# Fitting an antibody Fv to an archaeal NYN domain

The site on this archaeal NYN domain-containing protein posed a mixed chemical problem: a tyrosine in a polar loop, with basic residues in one neighbouring patch and aspartates in another. A binder covering such a surface has to compensate for the water it strips from charges and backbone groups.

Target sequence: MFEKFKGKLESIVKNRKDANLAVFVDGPNILRKELNVDLAEIKRLLSKYGKIKIGKVFLNQYANNKLIEAVVNQGFESVVTVGDIDVSMAADAVEAVYNPAVQAIAFVTRDSDFLPAIVKAKRNGKETIVVLVEESSAAALKNNADHVIVLKKS

Starting Fv: VH: EVQLVESGPGLVKPSETLSLTCTVSRFSKDEELWTWIRQPPGKGLEWIGGIIIGKPSVYSSWAKSRVTISVDTSKNQFSLKLSSVTAADTAVYYCARREIDEYMPTVQFDLWGQGTLVTVSS VL: DIQMTQSPSSLSASVGDRVTITCQSIKSSSTYDLGWYQQKPGKAPKLLIYEADNLESGVPSRFSGSGSGTDFTLTISSLQPEDFATYYCAGFHFHKSIWTFGQGTKVEIK

Co-folded model of the target and the binder:
């Protein structure tokens, strides 16, 4: 009886690691030189919530080609748009909300304008993760996500 | 040291096309944002648009229908064409630059030409 | 469209004074690359500050920037005779990818 319960608990932990994760990165707000953010570290921190099956970094037209190459080398799709990055990112996040192959959704941003996407993800039974640079960033996102990761604790 | 020089006609008639060239002493090996900014006499600065070589041109909302920015790397030049000009287009026109070297750096303009006055008058 | 409003539109000050110029955006929902420029009569603008608080190379340390969100400040800690100029803020909206200049602040030295 105890061994059956232990096996069930281990299966639950394993299922979270086997979940499909969609990750959306707000590039202009996150990938800034002074913030020293590392996409590889973000991937490592998110790995406990599932495998990244959809990974997108949103960038404006001023992103250096070296940055775009680094994003792709980390296994992310770079999405370069001329204006309206917030609209593009929100649209792709909502698409992931209705994707039955996706169990968890992570937002990597400093901007609370993505709160509606988080709420919609929760309503559709998706696990939600927010990755913030600093503890004080985007309080509304922090209060509404299932999990919060803070890259720089002060 | 990189230098920028604006050139073109100082006088343009209403309804015609304003055409300016910025001559660059050399292009950098790094990516560079090249831009046009104007200043009507006695007034503030107004961003027009810009280009990074190999990427689409970007324009302010008022400029999209009237402005074309292009680059000729063989001549070390980038150009501004502004169609259907009126007296409101009378301004000093500046070319300016930002070197885009890694990550998401600042896009504020660290290098400016001297500017050239364009008067729109009949 | 995004607008940057500077205050005051002009001021007069003496050499050695501390001068403060403000720049304010209407919307606070986005992060800006906020720059400050100095323009002397008949000259092109010169970049002083980028990303709100970073001093451009070669700019005297009496210039400093601060602020975030909607409210930004340029400070000249001890005004010098060569600081007579018009000052402009310029905001680049990361998501909309547009620049907007403030209307300018003219600093006159007695």
């Amino acid at each position: 009886m105890f061994e059956k319960f232990k096996g069930k608990l281990e299966s639950i932990v394993k299922n979270r690691k086997d979940a499909n994760l969609a990750v959306f990165v707000d590039g202009p707000n996150i990938l800034r030189k002074e913030l020293n953010v590392d996409l590889a570290e973000i991937k490592r921190l998110l790995s406990k919530y599932g495998k990244i099956k959809i990974g997108k970094v949103f960038l404006n037209q001023y992103a250096n080609n070296k940055l775009i190459e680094a994003v792709v080398n980390q296994g992310f799709e770079s999405v370069v748009t001329v204006g309206d990055i917030d609209v593009s990112m929100a649209a792709d996040a909502v698409e992931a909300v209705y994707n039955p192959a996706v169990q968890a959704i992570a937002f990597v941003t400093r901007d609370s304008d993505f709160l509606p996407a988080i709420v919609k993800a929760k309503r559709n039974g998706k696990e939600t993760i927010v990755v913030l640079v600093e503890e004080s960033s985007a309080a509304a996102l922090k209060n509404n996500a299932d999990h919060v990761i803070v890259l720089k604790k002060s | 040291e990189v230098q920028l020089v604006e050139s073109g006609p100082g006088l343009v008639k209403p309804s015609e096309t304003l055409s300016l060239t910025c001559t660059v002493s050399r292009f950098s090996k790094d990516e560079e944002l090249w831009t046009w900014i104007r200043q009507p006499p006695g007034k503030g600065l107004e961003w027009i648009g810009g280009i990074i070589i190999g990427k689409p041109s970007v324009y302010s909302s008022w400029a999209k229908s009237r402005v074309t920015i292009s680059v000729d790397t063989s001549k070390n030049q980038f150009s501004l064409k502004l169609s259907s000009v009126t007296a409101a287009d009378t301004a000093v026109y500046y070319c300016a630059r930002r070197e885009i070297d890694e990550y998401m750096p600042t896009v504020q303009f660290d290098l400016w030409g001297q500017g050239t006055l364009v008067t729109v008058s009949s | 469209d995004i607008q940057m409003t500077q205050s005051p539109s002009s001021l007069s000050a003496s050499v050695g004074d501390r001068v403060t110029i403000t720049c304010q955006s209407i919307k606070s929902s986005s992060t800006y690359d906020l720059g400050w420029y100095q323009q002397k009569p008949g000259k092109a603008p010169k970049l002083l500050i980028y990303e709100a608080d970073n001093l451009e190379s070669g700019v005297p340390s009496r210039f400093s920037g601060s602020g975030s969100g909607t409210d930004f400040t340029l400070t000249i800690s001890s005004l010098q005779p060569e600081d007579f100029a018009t000052y402009y803020c310029a905001g680049f909206h990361f998501h909309k990818s547009i620049w907007t200049f403030g209307q300018g602040t003219k600093v006159e030295i007695k």

All structures and changes in binding described here were predicted by computation, and none was measured. HC and LC mark the binder's heavy and light chains, numbered sequentially, and residues without a chain label belong to the target. Each variant was made from the current lead and compared with it.

## CDR-L3 and the Tyr62 loop

The first variant combined HC Glu102Asp in CDR-H3 with LC Ser97Ala in CDR-L3. The glutamate had only grazed Asn64, while the serine had hydrogen-bonded to Gln61. The predicted effect was positive, and this became the current lead. HC Asp102 rested against Lys66, and LC Ala97 nestled against Asn60 and Tyr62, with a backbone hydrogen bond to the latter. A small methyl group may have let the loops fit closely, though either mutation could have supplied the gain.

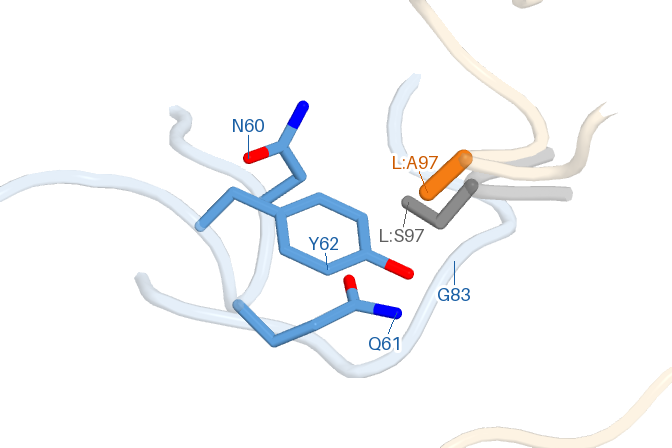
LC Ser97Ala beside Asn60, Gln61 and Tyr62, with the old side chain gray, the new one orange and target residues blue. These views use one predicted model apiece and draw its polar contacts as dashes; the discussion ignores those that don't recur across predictions.

Next came LC Phe94Asp with LC Ala97Thr. The phenylalanine had covered Pro28, Asn29 and Arg32 and bonded through its backbone to Asn60; the alanine had sat against Asn60 and Tyr62. The predicted effect was strongly negative. No reliable binding pose emerged, so burial of a carboxylate and crowding by the branched threonine were only possible explanations.

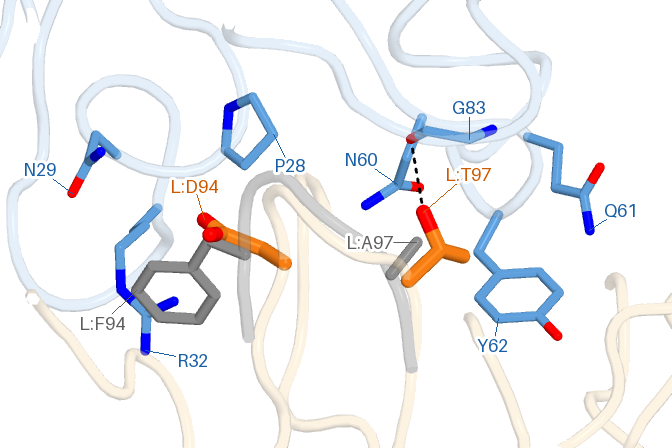
LC Phe94Asp and LC Ala97Thr with Pro28, Arg32, Asn60 and Tyr62.

## Around Asn64 and Pro28

HC Lys55Leu in CDR-H2 was paired with HC Ile100Thr in CDR-H3. The lysine had hydrogen-bonded to the Ala63 backbone, and the isoleucine had met Asn64 through packing and a backbone hydrogen bond. This pair had a large negative predicted effect, and the complex could not be modelled with confidence. Leucine's side chain cannot donate a hydrogen bond, which may have mattered, but threonine also offered less nonpolar surface.

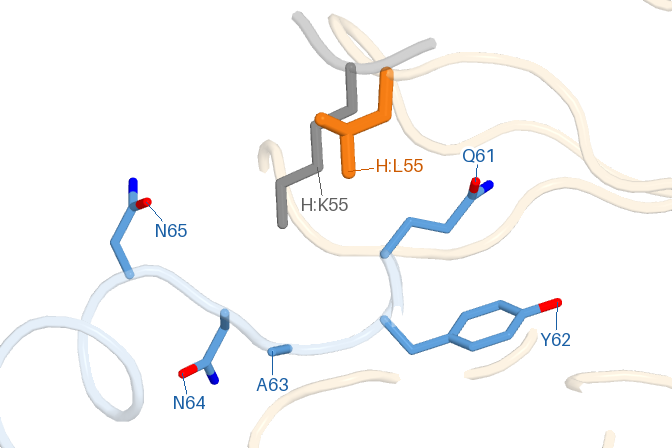
HC Lys55Leu beside the target stretch from Gln61 to Asn65.

HC Tyr103Glu and LC Phe94Ile replaced two rings, the first lying against Arg32 and Lys33, the second against Pro28, Asn29 and Arg32. The predicted effect came out negative. Despite its complementary charge, the glutamate hardly reached Lys33, and the isoleucine kept only Pro28 and Asn29. The LC Glu51 salt bridge to Arg32 disappeared, along with two CDR-H3 backbone hydrogen bonds, suggesting a wider loosening.

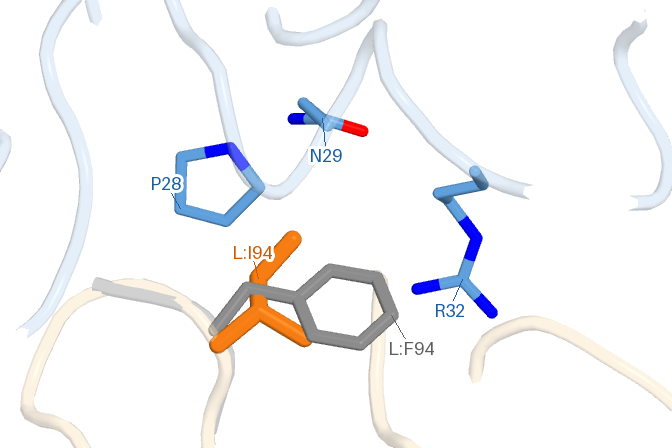
LC Phe94Ile with Pro28, Asn29 and Arg32.

In the first CDR of each chain, a variant introduced HC Glu31Tyr and LC Ser29Lys. The glutamate had touched Asn64 and hydrogen-bonded to Asn65, whereas the serine had no lasting contact. The predicted effect was neutral, so neither was kept. Tyrosine lay against both asparagines without those hydrogen bonds, and lysine found no steady partner. The bonds were apparently dispensable, or offset by rearrangements nearby.

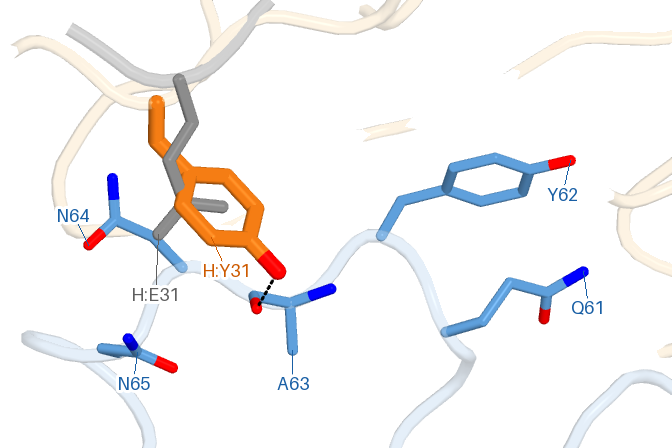
HC Glu31Tyr near Asn64 and Asn65.

Three mutations then came together: HC Lys55Arg, HC Val107Tyr and LC Phe94Ala. In the current lead, the lysine bonded to the Ala63 backbone, the valine had no persistent contact, and the phenylalanine covered Pro28, Asn29 and Arg32. Their predicted effect was positive, and all three were carried forward.

HC Arg55 reached the backbones of both Gln61 and Ala63 and also bonded to Asn65, as a guanidinium group with several donors can. HC Tyr107 lay against Tyr62 and bonded to its backbone, while LC Ala94 retained Pro28 and the backbone bond to Asn60. The richer hydrogen bonding plausibly helped, although the individual contributions were not separated.

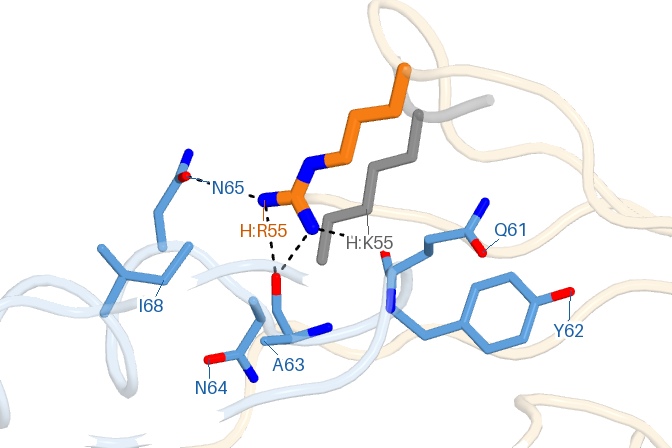
HC Lys55Arg with Gln61, Ala63 and Asn65.

## The acidic and basic patches

LC Phe92Thr and LC His95Lys both altered CDR-L3. The phenylalanine had leaned on Tyr62. The histidine had hydrogen-bonded to Asp26 and Asn29, touched Pro28 and Asp86, and paired backbone to backbone with Ile85. The predicted effect was sharply negative. Lysine did form salt bridges to Asp26, Asp86 and Asp111, but threonine lost Tyr62, the pose shifted and several CDR-H3 contacts vanished. The new ion pairs may not have repaid the lost packing and the cost of desolvating charges.

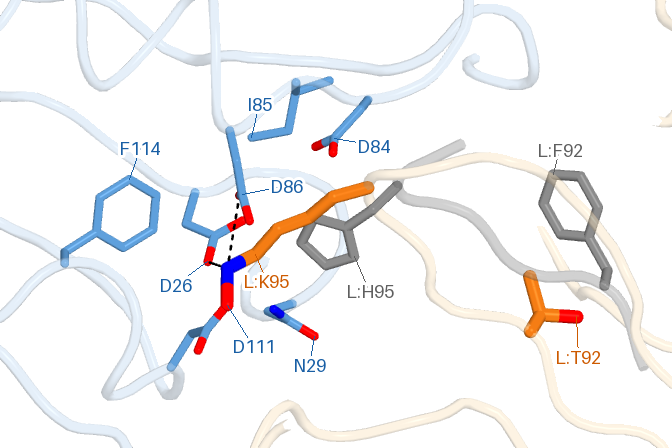
LC His95Lys and LC Phe92Thr with Asp26, Ile85, Asp86 and Asp111.

Another variant joined HC Ser57Ala to HC Met104Phe. The serine had just brushed Gln61; the methionine had lain along Leu31, Arg32 and Lys33, with a backbone bond to Lys33. Here the predicted effect was positive, making this the current lead. HC Phe104 covered the same three residues without that bond, and HC Ala57 made no steady contact. HC Ile100 gained contact with Tyr62 as HC Tyr107 lost it. A rigid ring may have suited the leucine and the hydrocarbon stems of the basic residues, though the contacts alone did not explain the gain.

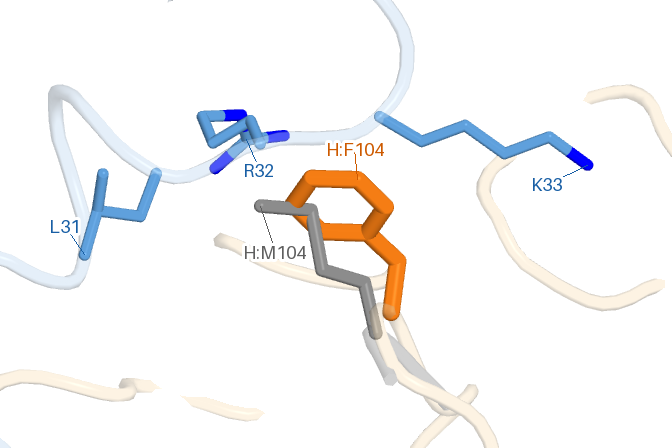
HC Met104Phe with Leu31, Arg32 and Lys33.

## CDR-H3 at the Lys66 helix

HC Pro56Leu was tested with HC Tyr103Gln. The proline's backbone had bonded to Gln61, and the tyrosine had rested on Lys66 and Ala70. Predicted binding was essentially unchanged, and the current lead stayed. Leucine only skimmed Gln61, while glutamine lay against Lys66 and Leu67, suggesting that this helix contact did not require a ring.

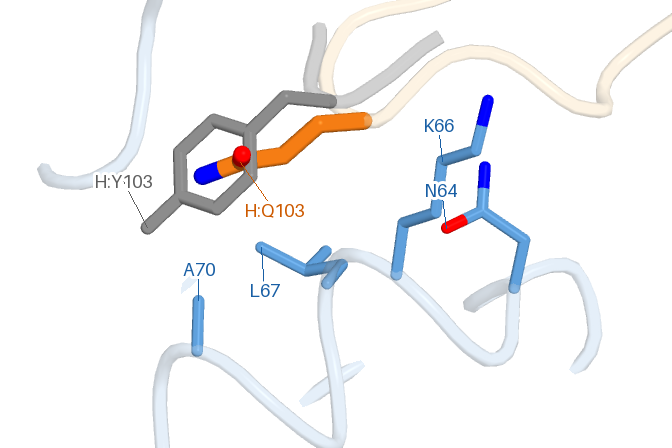
HC Tyr103Gln with Lys66, Leu67 and Ala70.

The adjacent mutations HC Ile100Glu and HC Asp101Ser followed. The isoleucine had touched Tyr62 and made a backbone bond to Asn64, and the aspartate's backbone had bonded to Lys66. A negative effect was predicted. Both new residues made only glancing contact with Asn64, and HC Asp102 lost its backbone bond there. Despite some gains elsewhere, trading a hydrophobic side chain for a charge may have unsettled this stretch, as may the serine.

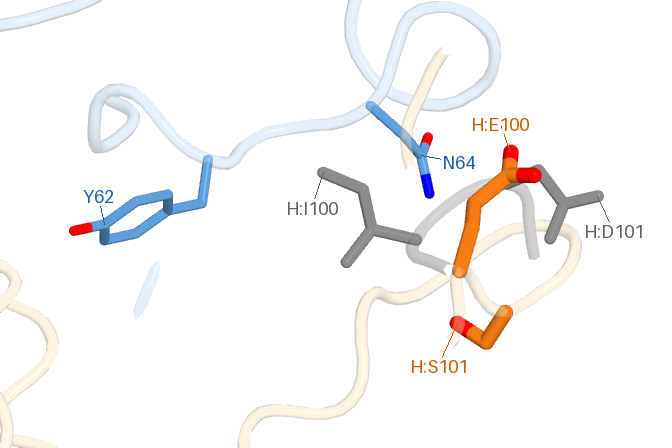
HC Ile100Glu and HC Asp101Ser with Tyr62 and Asn64.

## Both chains around Gln61 and Tyr62

One variant combined HC Trp34Leu, LC Phe92Leu and LC Lys96Thr. The tryptophan had no regular target contact, the phenylalanine touched Tyr62, and the lysine touched Asp84. The predicted effect was strongly negative. Both light-chain replacements kept their partners, so those contacts explained little. However, HC Ile100 lost its Tyr62 contact and its bond to Asn64, and LC Tyr32 left Pro28. Removing two aromatics may have weakened the Fv's internal support for its loops.

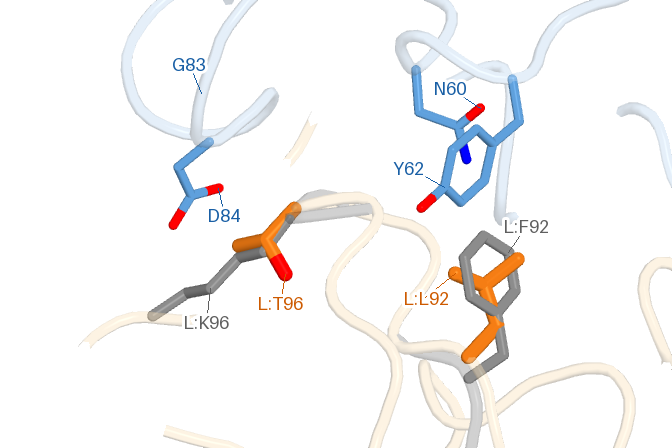
LC Lys96Thr and LC Phe92Leu with Tyr62 and Asp84.

HC Arg55Lys arrived alongside HC Asp102Tyr. The arginine had bridged the Gln61 and Ala63 backbones, and the aspartate's backbone had bonded to Asn64. For this pair the predicted effect was negative. Lysine bonded to Ala63 and Asn65 but not Gln61, and tyrosine settled against Lys66 and Leu67. HC Pro56 and HC Asp101 also lost their backbone bonds, which the added packing apparently did not make up for.

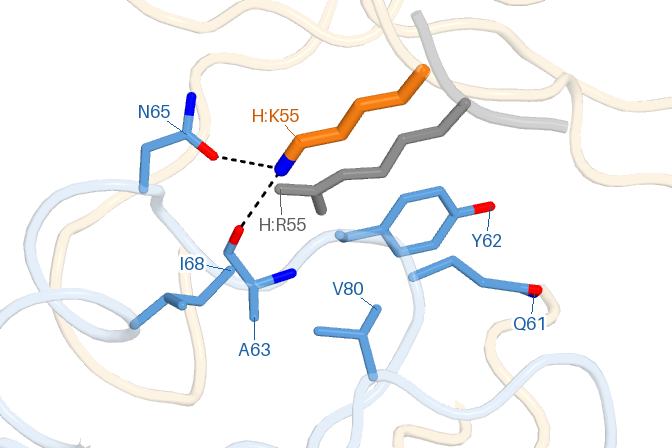
HC Arg55Lys with Gln61, Ala63 and Asn65.

HC Arg55Leu and HC Tyr103Trp changed the same bridging arginine and the ring resting on Lys66 and Ala70. The predicted effect was heavily negative, with no dependable pose to inspect. Loss of the arginine's donors was a plausible cause, though the larger indole might also have fitted poorly against the helix.

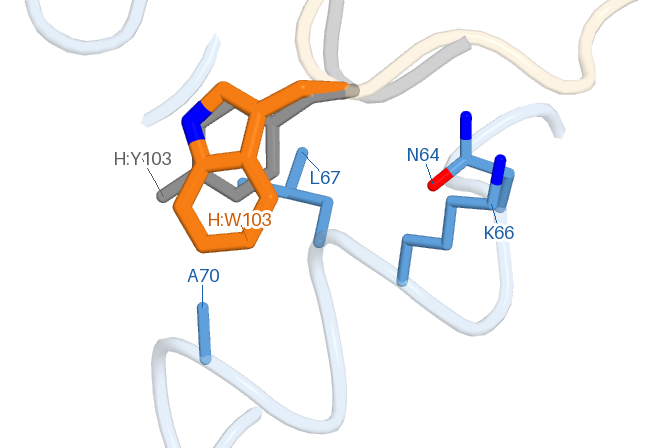
HC Tyr103Trp with Asn64, Lys66, Leu67 and Ala70.

HC Gly50Trp and LC Ala97Ile enlarged two residues near Tyr62. The glycine had scarcely touched it, whereas the alanine had contacted both it and Asn60. A large negative effect was predicted, and no convincing arrangement of the complex was found. Crowding around Tyr62 by either side chain seemed likely.

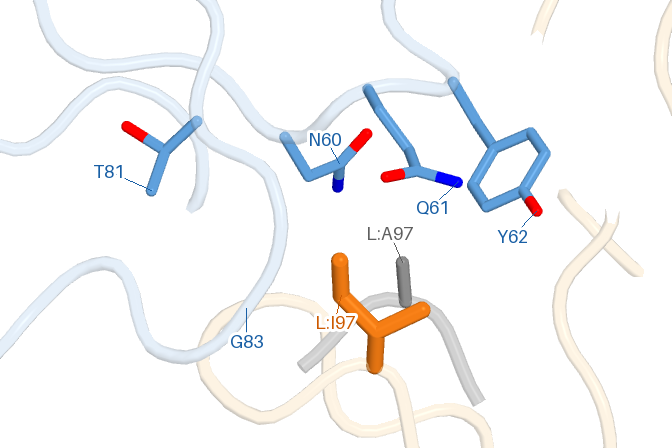
LC Ala97Ile with Asn60, Gln61, Tyr62 and Gly83.

HC Arg55Leu also appeared with HC Pro56Ser and HC Phe104Gln. The arginine had bonded to Gln61 and Ala63, the proline's backbone to Gln61, and the phenylalanine had covered Leu31 through Lys33. Together they had a strongly negative predicted effect and left the pose uncertain. The variant may have weakened two separate anchors while making CDR-H2 more flexible.

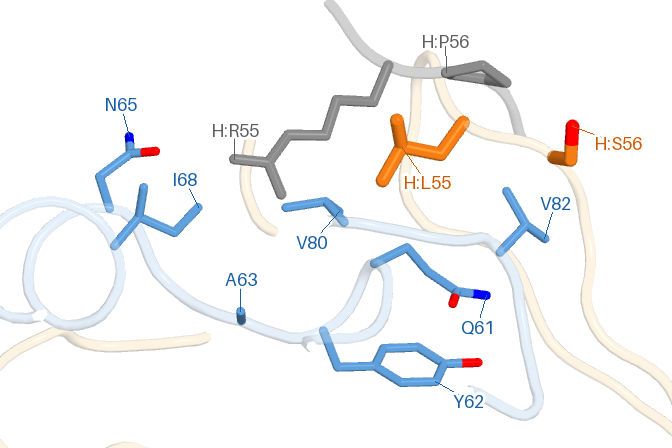
HC Arg55Leu and HC Pro56Ser with Gln61, Ala63, Asn65 and Val82.

HC Val58Tyr was combined with LC Phe92Leu. The valine had sat against Gln61 and Tyr62, and the phenylalanine against Tyr62. The predicted effect was negative by a wide margin. The new tyrosine additionally reached Val82 and Gly83, but LC Leu92 and HC Ile100 no longer held Tyr62, and LC Ala97 lost its backbone bond to it. The extra reach seemed to come at the expense of the fit around that ring.

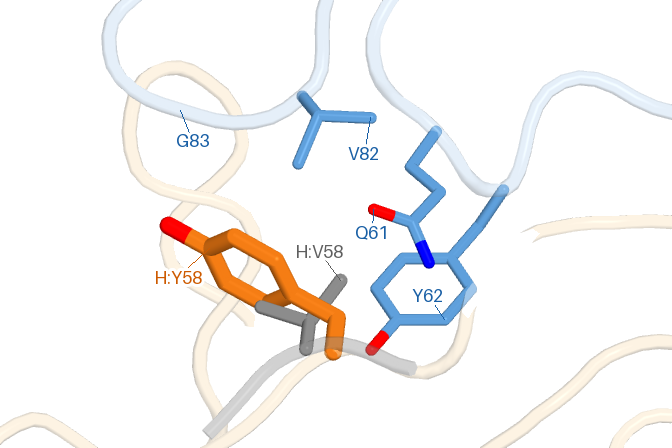
HC Val58Tyr with Gln61, Tyr62, Val82 and Gly83.

## The interface as a whole

The best design was the lead established by the eighth variant, with predicted binding far better than at the start. It carried HC Lys55Arg, HC Ser57Ala, HC Glu102Asp, HC Met104Phe, HC Val107Tyr, LC Phe94Ala and LC Ser97Ala.

Final Fv: VH: EVQLVESGPGLVKPSETLSLTCTVSRFSKDEELWTWIRQPPGKGLEWIGGIIIGRPAVYSSWAKSRVTISVDTSKNQFSLKLSSVTAADTAVYYCARREIDDYFPTYQFDLWGQGTLVTVSS VL: DIQMTQSPSSLSASVGDRVTITCQSIKSSSTYDLGWYQQKPGKAPKLLIYEADNLESGVPSRFSGSGSGTDFTLTISSLQPEDFATYYCAGFHAHKAIWTFGQGTKVEIK

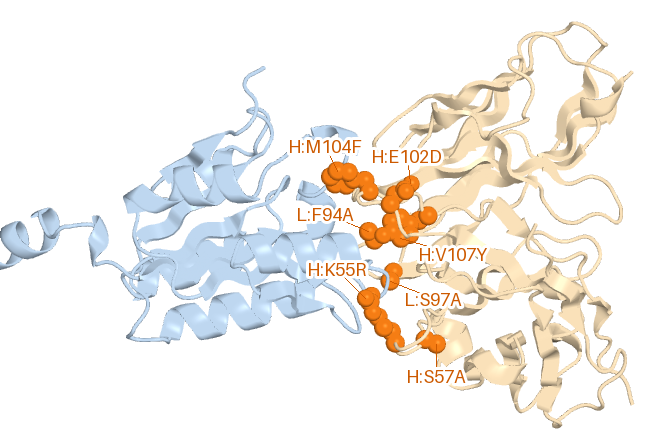
The final complex, with the target pale blue, the binder pale orange and side chains that differ from the start as orange spheres.

Because mutations always came in groups, preferences at single positions remained inferences. The predictions favored a snug hydrophobic enclosure for Tyr62, built from HC Leu33, HC Ile52, HC Val58, HC Ile100, LC Phe92, LC Trp99 and a small LC Ala97. Beside it, they favored arginine at HC 55 to bridge backbone carbonyls, and a CDR-H3 whose backbone at HC 100 to 102 bonded to Asn64 and Lys66. On the flanks, the preferred design placed an aromatic HC Phe104 along Leu31 to Lys33, a small LC Ala94 at Pro28, and LC His95 against Asp26 and Ile85. Tyrosine at HC 31 and glutamine at HC 103 were tolerated.

The predictions disfavored variants with leucine at HC 55, polar side chains at HC 100, added bulk at LC 97, HC 50 or HC 58, or loss of the ring at LC 92. Overall, they favored preserving the fit around Tyr62 and its neighbouring backbone hydrogen bonds over adding charges to match the target's charged patches.